# Nanobody substitutions against a Nitrosopumilus thioredoxin family protein

A loop phenylalanine, surrounded by nanobody side chains, stood out in the binding site on the target, a thioredoxin family protein from an unclassified Nitrosopumilus. All structures and binding effects described here were computed, and nothing was measured.

Target sequence: MKIQLITSEGCVGCEKIEKMLDEFRIDYELVDVAKNPRILEKFPVFMAPALIKNDEIVFTGVPKREEFLKKLGIDSNLK

Starting nanobody: QVQLVESGGGLVQAGGSLRLSCAASGITVSTADSGWYRQAPGKERELVAGINSRDGSTYYADSVKGRFTISRDNAKNTVYLQMNSLKPEDTAVYYCAALDLEGDIKLYWGQGTQVTVSS

Predicted starting complex, target first:
Amino acid sequence: MKIQLITSEGCVGCEKIEKMLDEFRIDYELVDVAKNPRILEKFPVFMAPALIKNDEIVFTGVPKREEFLKKLGIDSNLK
Amino acid sequence: QVQLVESGGGLVQAGGSLRLSCAASGITVSTADSGWYRQAPGKERELVAGINSRDGSTYYADSVKGRFTISRDNAKNTVYLQMNSLKPEDTAVYYCAALDLEGDIKLYWGQGTQVTVSS
Repeated sequence: MKIQLITSEGCVGCEKIEKMLDEFRIDYELVDVAKNPRILEKFPVFMAPALIKNDEIVFTGVPKREEFLKKLGIDSNLK
Repeated sequence: QVQLVESGGGLVQAGGSLRLSCAASGITVSTADSGWYRQAPGKERELVAGINSRDGSTYYADSVKGRFTISRDNAKNTVYLQMNSLKPEDTAVYYCAALDLEGDIKLYWGQGTQVTVSS
């Protein structure tokens, strides 16, 4: 499972997503739009945060915990 | 079937204003992320402005902050870009885009509308 989190400078929502990814021990790559603007050519989103799973956008913004788990395919039995 | 149709582009003198419209069908703008990209000749396509479906928050590229305003009219299913204080550097093809967040997430593009700002 390949996870990329599109971030920007001072993104409070990004910090919330990072905390949830860490809580479930999900490995991920941070992709800062300022340092890697070409990410928007491959994944044209309109804001950070945006989560990419296996080269597909699965959500943008800050989802509720239930939506986060569902979109990432995390088994609720682990909770 | 999703369709995004831009209008409102044209030739304008520097310092002038234009309002771009993006009429959507097959997708609901109030539940989609949407916005505007632009591409000038010989340059990469860049994000200009966006509006988030979750909370209505907006994003603007630094080059357009204070001059451009994105908005939407949910009753008309339309997204707008008000462009004030236009500069020759704003010359580009402007594309409306929408990210459908229902089911399998998919990005849709309009055909583009030309904005030309003369000095």

Numbering ran sequentially along each chain, without an antibody scheme. That phenylalanine, target F46, lay against binder D33, Y37, L47 and A97. Each candidate was made by substitution in the template, meaning the best nanobody up to that point.

## Y59F

Binder Y59, in CDR2, only grazed target F46. Changing it to phenylalanine left predicted binding about the same, and the template was kept. The new ring was equally peripheral, suggesting that the hydroxyl had contributed little.

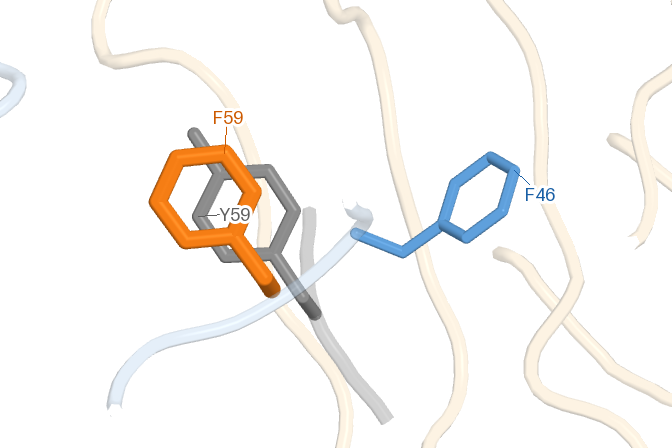
Y59F beside target F46, with the old side chain in gray, the new one in orange and the target in blue. Throughout, dashed lines are the polar contacts of just the one model drawn; a bond that most other predictions lack is treated as absent in the text.

## N52R/Y59D/L107K

In CDR2, N52 rested on target M47 and Y59 grazed F46, while L107 in CDR3 met target P44. Together the substitutions were predicted to boost binding greatly, and this candidate became the template.

R52 reached target G61 as well as M47, and D59 also met M47. K107 stayed against target P44 and added a hydrogen bond to the K42 backbone. The reach of the long basic side chains may have helped, though this comparison could not apportion credit.

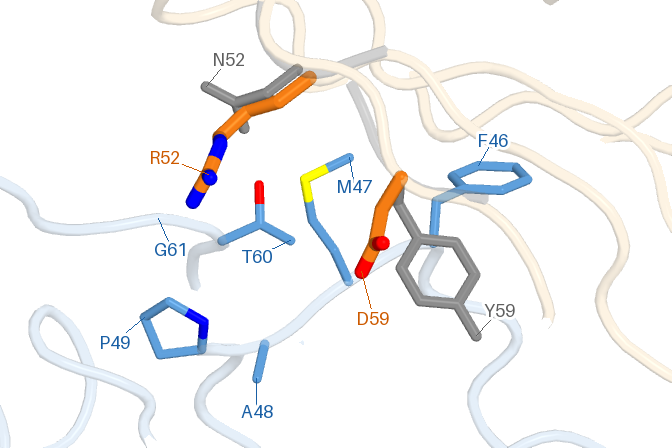
N52R and Y59D with target F46, M47, T60 and G61.

## K107L

This reversion removed the CDR3 lysine that touched target P44 and bonded to the K42 backbone. The modelled interface deteriorated sharply, so lysine stayed. Leucine still met P44 but could not form the hydrogen bond, and binder L99 lost contact with target V45 and F46. The lysine probably helped hold CDR3 against this target loop.

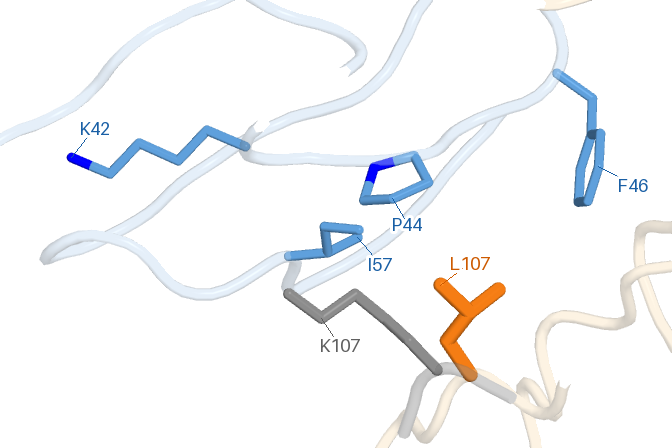
K107L with target K42, P44, F46 and I57.

## L101M

L101 in CDR3 made only glancing contact with target T60. Methionine was expected to enhance affinity and was carried forward. It settled against T60, while binder R54 picked up contact with target V62. An unbranched, flexible side chain may have reached the target strand more easily.

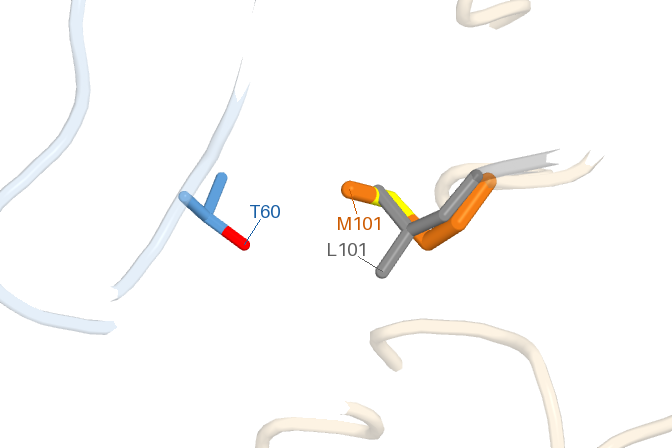
L101M beside target T60.

## S57K

The short CDR2 residue S57 scarcely reached target M47. With lysine the modelled interface improved, and the substitution joined the template. K57 lay against M47, and binder R52 gained contact with target T60. Lysine's hydrocarbon stem likely gave the methionine a nonpolar surface that serine could not offer.

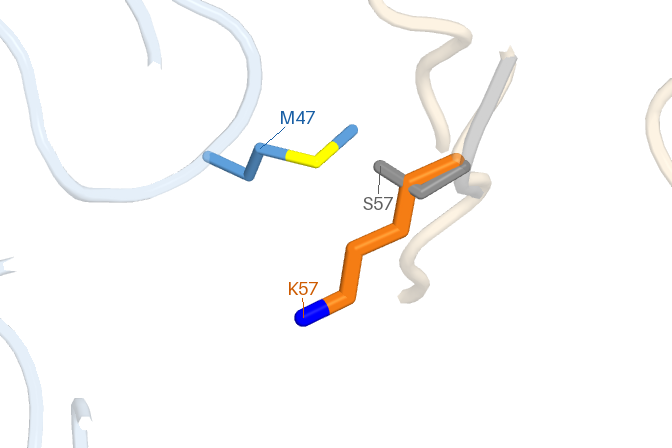
S57K beside target M47.

## R52F/K57S/D59Y

All three CDR2 residues touched target M47. In this template R52 also met T60 and G61 and hydrogen-bonded to the A48 backbone. The combination was predicted to diminish binding greatly and was dropped.

F52 preserved the packing but lacked the hydrogen bond, S57 hardly reached M47, and Y59 remained against it. Binder E44 also lost target R38, and binder R54 lost G61. The missing bond and shorter residue 57 were plausible causes, though neither was isolated here.

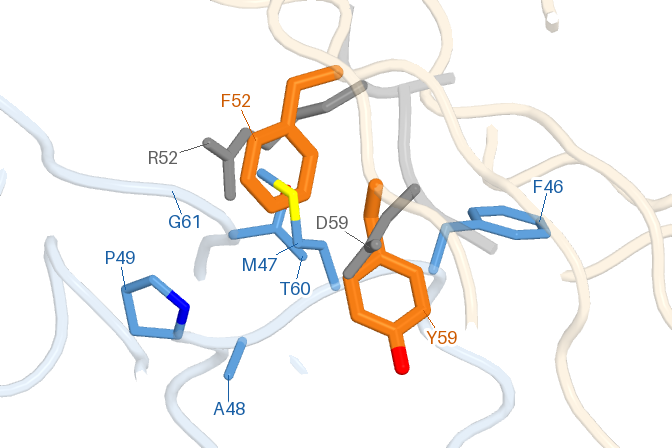
R52F and D59Y with target F46, M47, A48, T60 and G61.

## R52S/R54G/M101L

Binder R52 spanned target M47, A48, T60 and G61, and M101 touched T60. R54, also in CDR2, bonded to the target's T60 backbone, lay along G61, V62 and P63, and formed a salt bridge with E67. Replacing all three was expected to reduce affinity severely, and the template stood.

S52 retained only M47, G54 made no lasting contact, and L101 merely brushed target T60 and K71. Binder K57 lost M47 too. Stripping away both arginines probably cost much of CDR2's hold, alongside the loss of methionine packing.

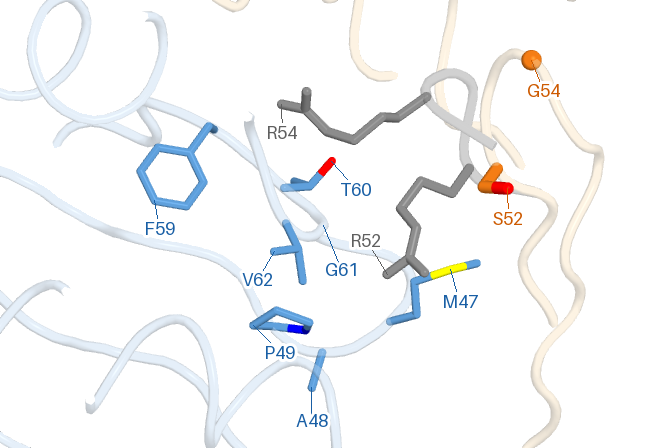
R52S and R54G with target M47, A48, T60, G61 and V62.

## S34D/R54F/T58S

S34 in CDR1 and T58 in CDR2 lightly touched target F46 and M47, respectively, whereas R54 engaged T60 through P63 and E67. The modelled interface deteriorated greatly, and the candidate was set aside. No reliable binding arrangement emerged. Phenylalanine could not have supplied arginine's salt bridge or side-chain hydrogen bond, but the other substitutions may also have mattered.

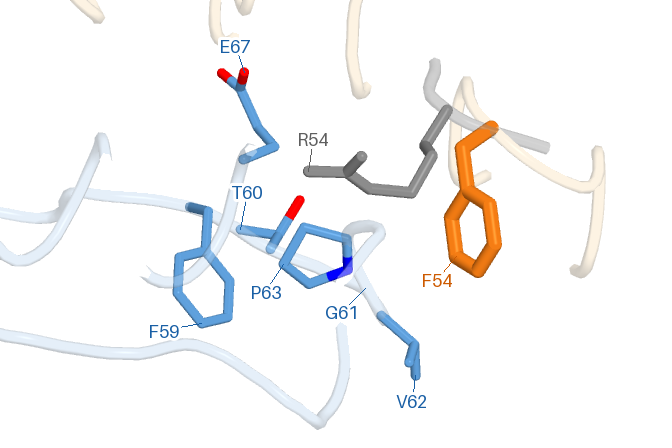
R54F with target T60, G61, V62, P63 and E67.

## K106S

K106 in CDR3 had no persistent contact with the target. Serine was predicted to diminish binding and was not adopted. It made no persistent contact either, so the contacts left this result unexplained.

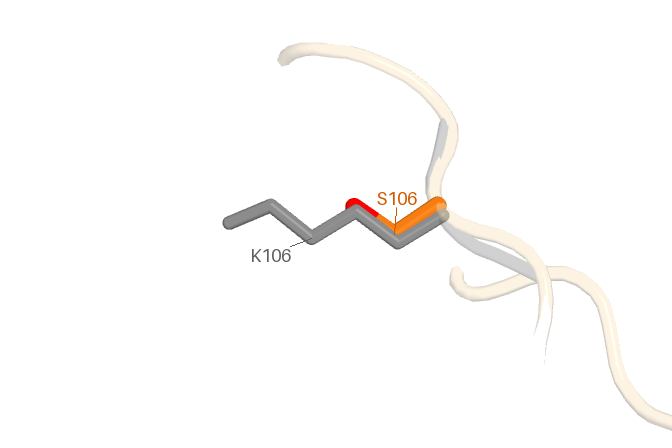
K106S, with no target residue near enough to be drawn.

## D33S

D33 in CDR1 lay against target F46 and hydrogen-bonded to T60. Shortening it to serine was expected to reduce affinity greatly, so aspartate remained. The variant could not be placed on the target with confidence. Serine, although polar, may have lacked the reach or charge to maintain the link to T60.

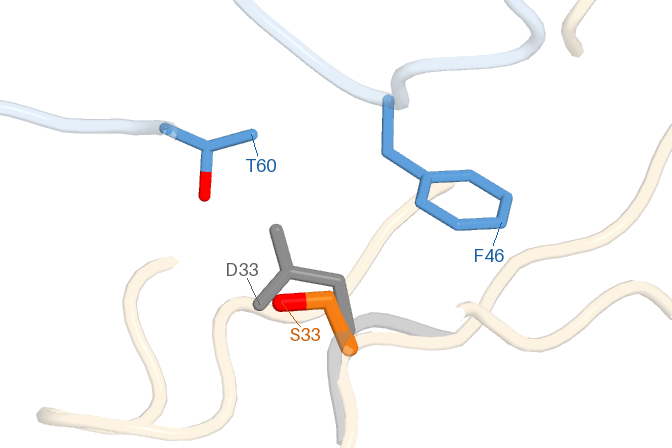
D33S laid onto the template's pose, with target F46 and T60.

## S34V/L99K/K107G

Binder S34 grazed target F46. In CDR3, L99 nestled among target P44, V45, F46 and I57, while K107 met P44 and the K42 backbone. Predicted binding diminished steeply, and none of the substitutions was kept.

The complex was too uncertain for new contacts to be assigned. A charge in a nonpolar patch and the loss of K107's hydrogen bond were both plausible liabilities, inseparable here from any effect of V34.

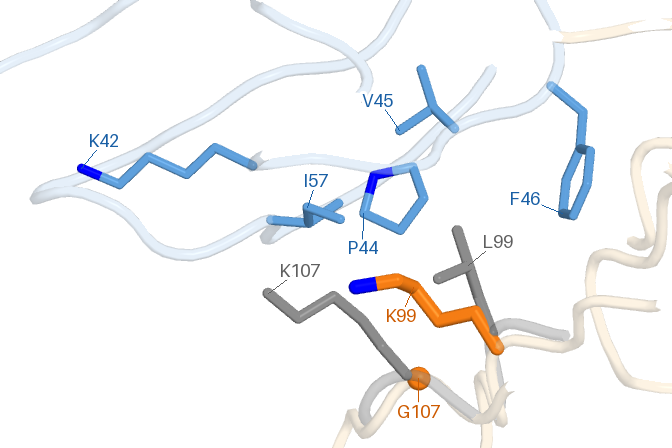
L99K and K107G laid onto the template's pose, with target K42, P44, V45, F46 and I57.

## L99D

Aspartate replaced the CDR3 leucine that contacted target P44, V45, F46 and I57. The result was a large deterioration of the modelled interface, and leucine was retained.

D99 only skimmed F46. Binder K107 switched its hydrogen bond from the backbone of target K42 to that of P44, and the binder's G103 backbone gained one to target K71. These bonds apparently could not compensate for exchanging hydrophobic packing for a carboxylate, which is costly to remove from water.

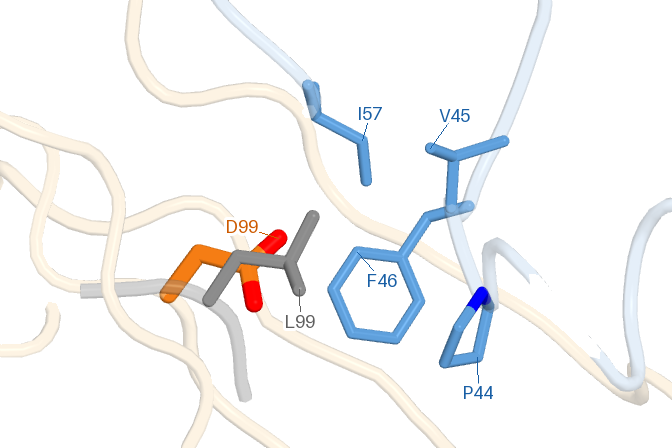
L99D with target P44, V45, F46 and I57.

## L99P

The same leucine, bridging the target's F46 loop and I57, was changed to proline. This was expected to reduce affinity greatly, leaving the template in place. No dependable pose was found. Proline is nonpolar, but its short ring may have underfilled the patch or distorted the CDR3 backbone.

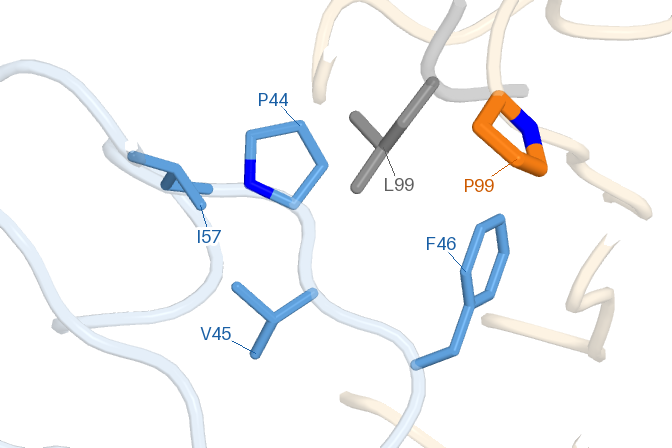
L99P with target P44, V45, F46 and I57.

## I51V

I51 in CDR2 had marginal contact with target M47. Expected affinity was essentially unchanged with valine, and the template kept isoleucine. V51 remained marginal, although binder K107 gained contact with target I57. The extra methyl group seemed to matter little.

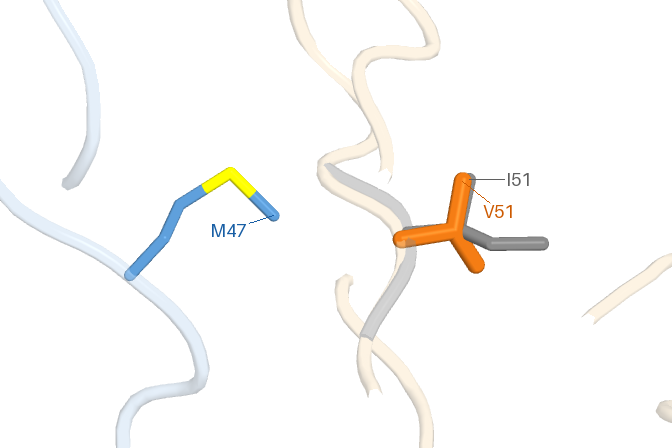
I51V beside target M47.

## S34M/K57M/D59Y

Binder S34 sat at the edge of target F46, while K57 and D59 rested on M47. This set was predicted to diminish binding markedly and was discarded.

The new residues made much the same contacts. In the framework, however, Y37 lost target P44 and its hydrogen bond to the V45 backbone, and E44 lost target R38. Added bulk may have shifted the nanobody, though no single substitution could be blamed.

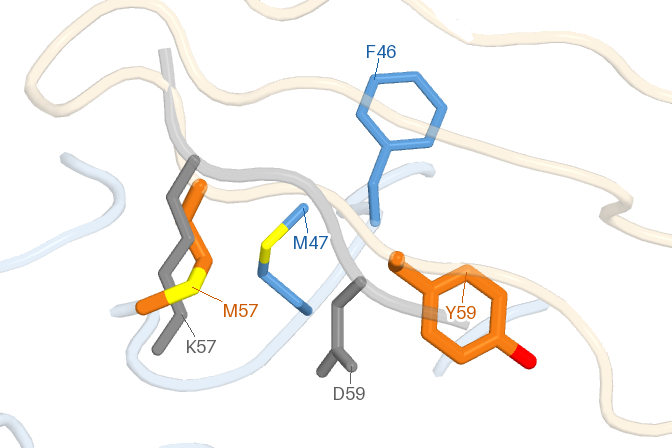
D59Y and K57M with target F46 and M47.

## S34Y

Tyrosine replaced the small CDR1 serine that brushed target F46. The modelled interface deteriorated, so serine stayed. Despite its size, Y34 still scarcely touched F46, and binder E44 lost target R38. The ring may have disturbed the nanobody's own packing, but the contacts gave no clear explanation.

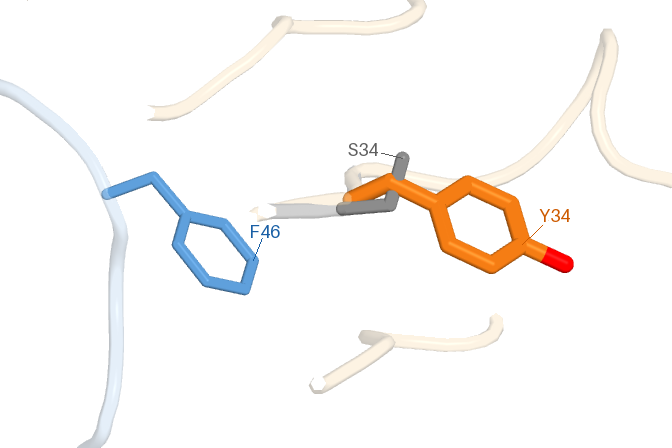
S34Y beside target F46.

## D59L

D59 in CDR2 lay against target M47. Leucine there was expected to reduce affinity sharply and was not carried forward. The variant had no trustworthy pose from which to read contacts. A branched nonpolar residue perhaps fitted poorly near binder R52 and K57, even though aromatic rings had been accommodated in the starting CDR2.

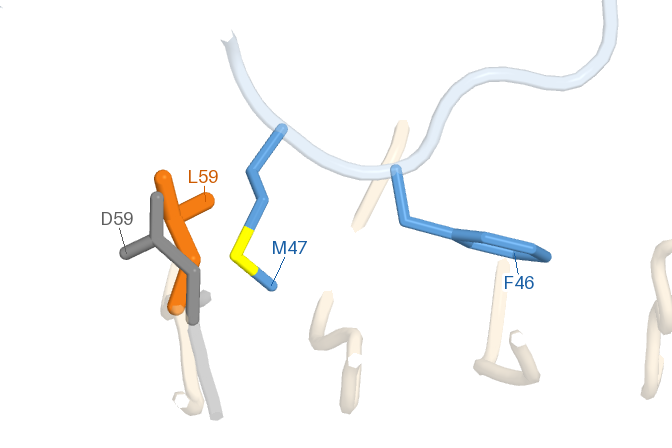
D59L with target F46 and M47.

## D33F

This substitution put a ring in place of the CDR1 aspartate that touched target F46 and bonded to T60. It was predicted to diminish binding severely, and the template was unchanged. The nanobody's placement became uncertain. Together with D33S, this suggested a need for aspartate's particular size and hydrogen bonding.

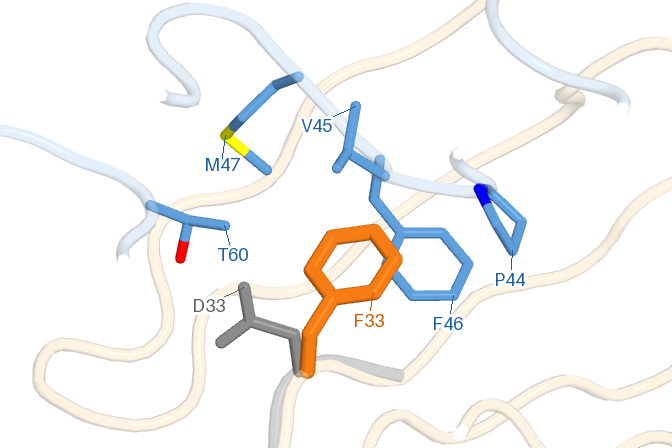
D33F laid onto the template's pose, with target P44, V45, F46, M47 and T60.

## D59S

Serine replaced the CDR2 aspartate resting on target M47. The modelled interface held about level, and the template kept aspartate. S59 maintained the M47 contact and hydrogen-bonded to the target's F46 backbone. A negative charge therefore seemed dispensable when another small polar residue took its place.

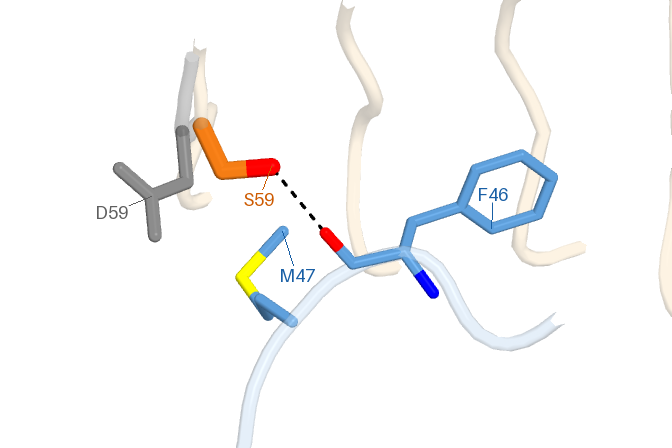
D59S with target F46 and M47.

## N52R/S57K/Y59D/L101M/L107K

The best design overall carried these substitutions, which together were predicted to boost binding greatly over the starting nanobody. Its interface was modelled with confidence.

Final nanobody: QVQLVESGGGLVQAGGSLRLSCAASGITVSTADSGWYRQAPGKERELVAGIRSRDGKTDYADSVKGRFTISRDNAKNTVYLQMNSLKPEDTAVYYCAALDMEGDIKKYWGQGTQVTVSS

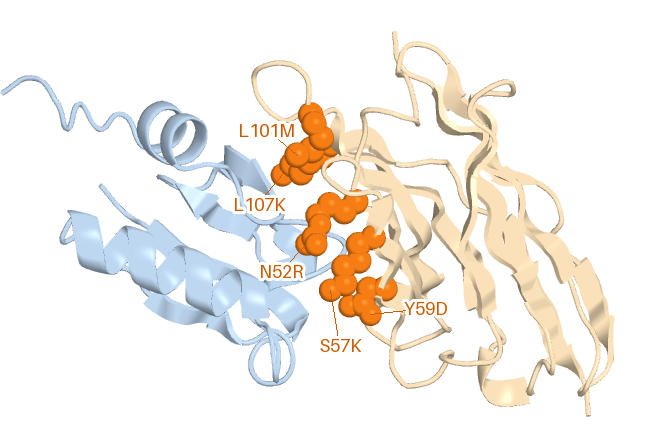
The final complex, with the target in pale blue, the binder in pale orange and side chains that differ from the start as orange spheres.

## What the predictions favored

The predictions favored a binder that enclosed the target's P44 to M47 loop with nonpolar surface and secured it with hydrogen bonds. Binder position 99 preferred hydrophobic leucine, position 33 an aspartate bonded to target T60, and position 107 a lysine reaching the target's K42 backbone. Binder Y37, L47, A97 and W109 also lined the loop but were never varied.

Long, flexible side chains suited binder positions 57 and 101, with lysine against target M47 and methionine against T60. Arginines at 52 and 54 supplied bonds to the target backbone, and R54 a salt bridge to E67, although both were changed only in combinations. Position 59 did best with small polar aspartate or serine.

The changes to avoid, according to the predictions, were aspartate or proline at binder position 99, serine or phenylalanine at 33, leucine at 59 or 107, and a bulky tyrosine at 34. Lysine was also favored over serine at 106, despite having no lasting contact with the target.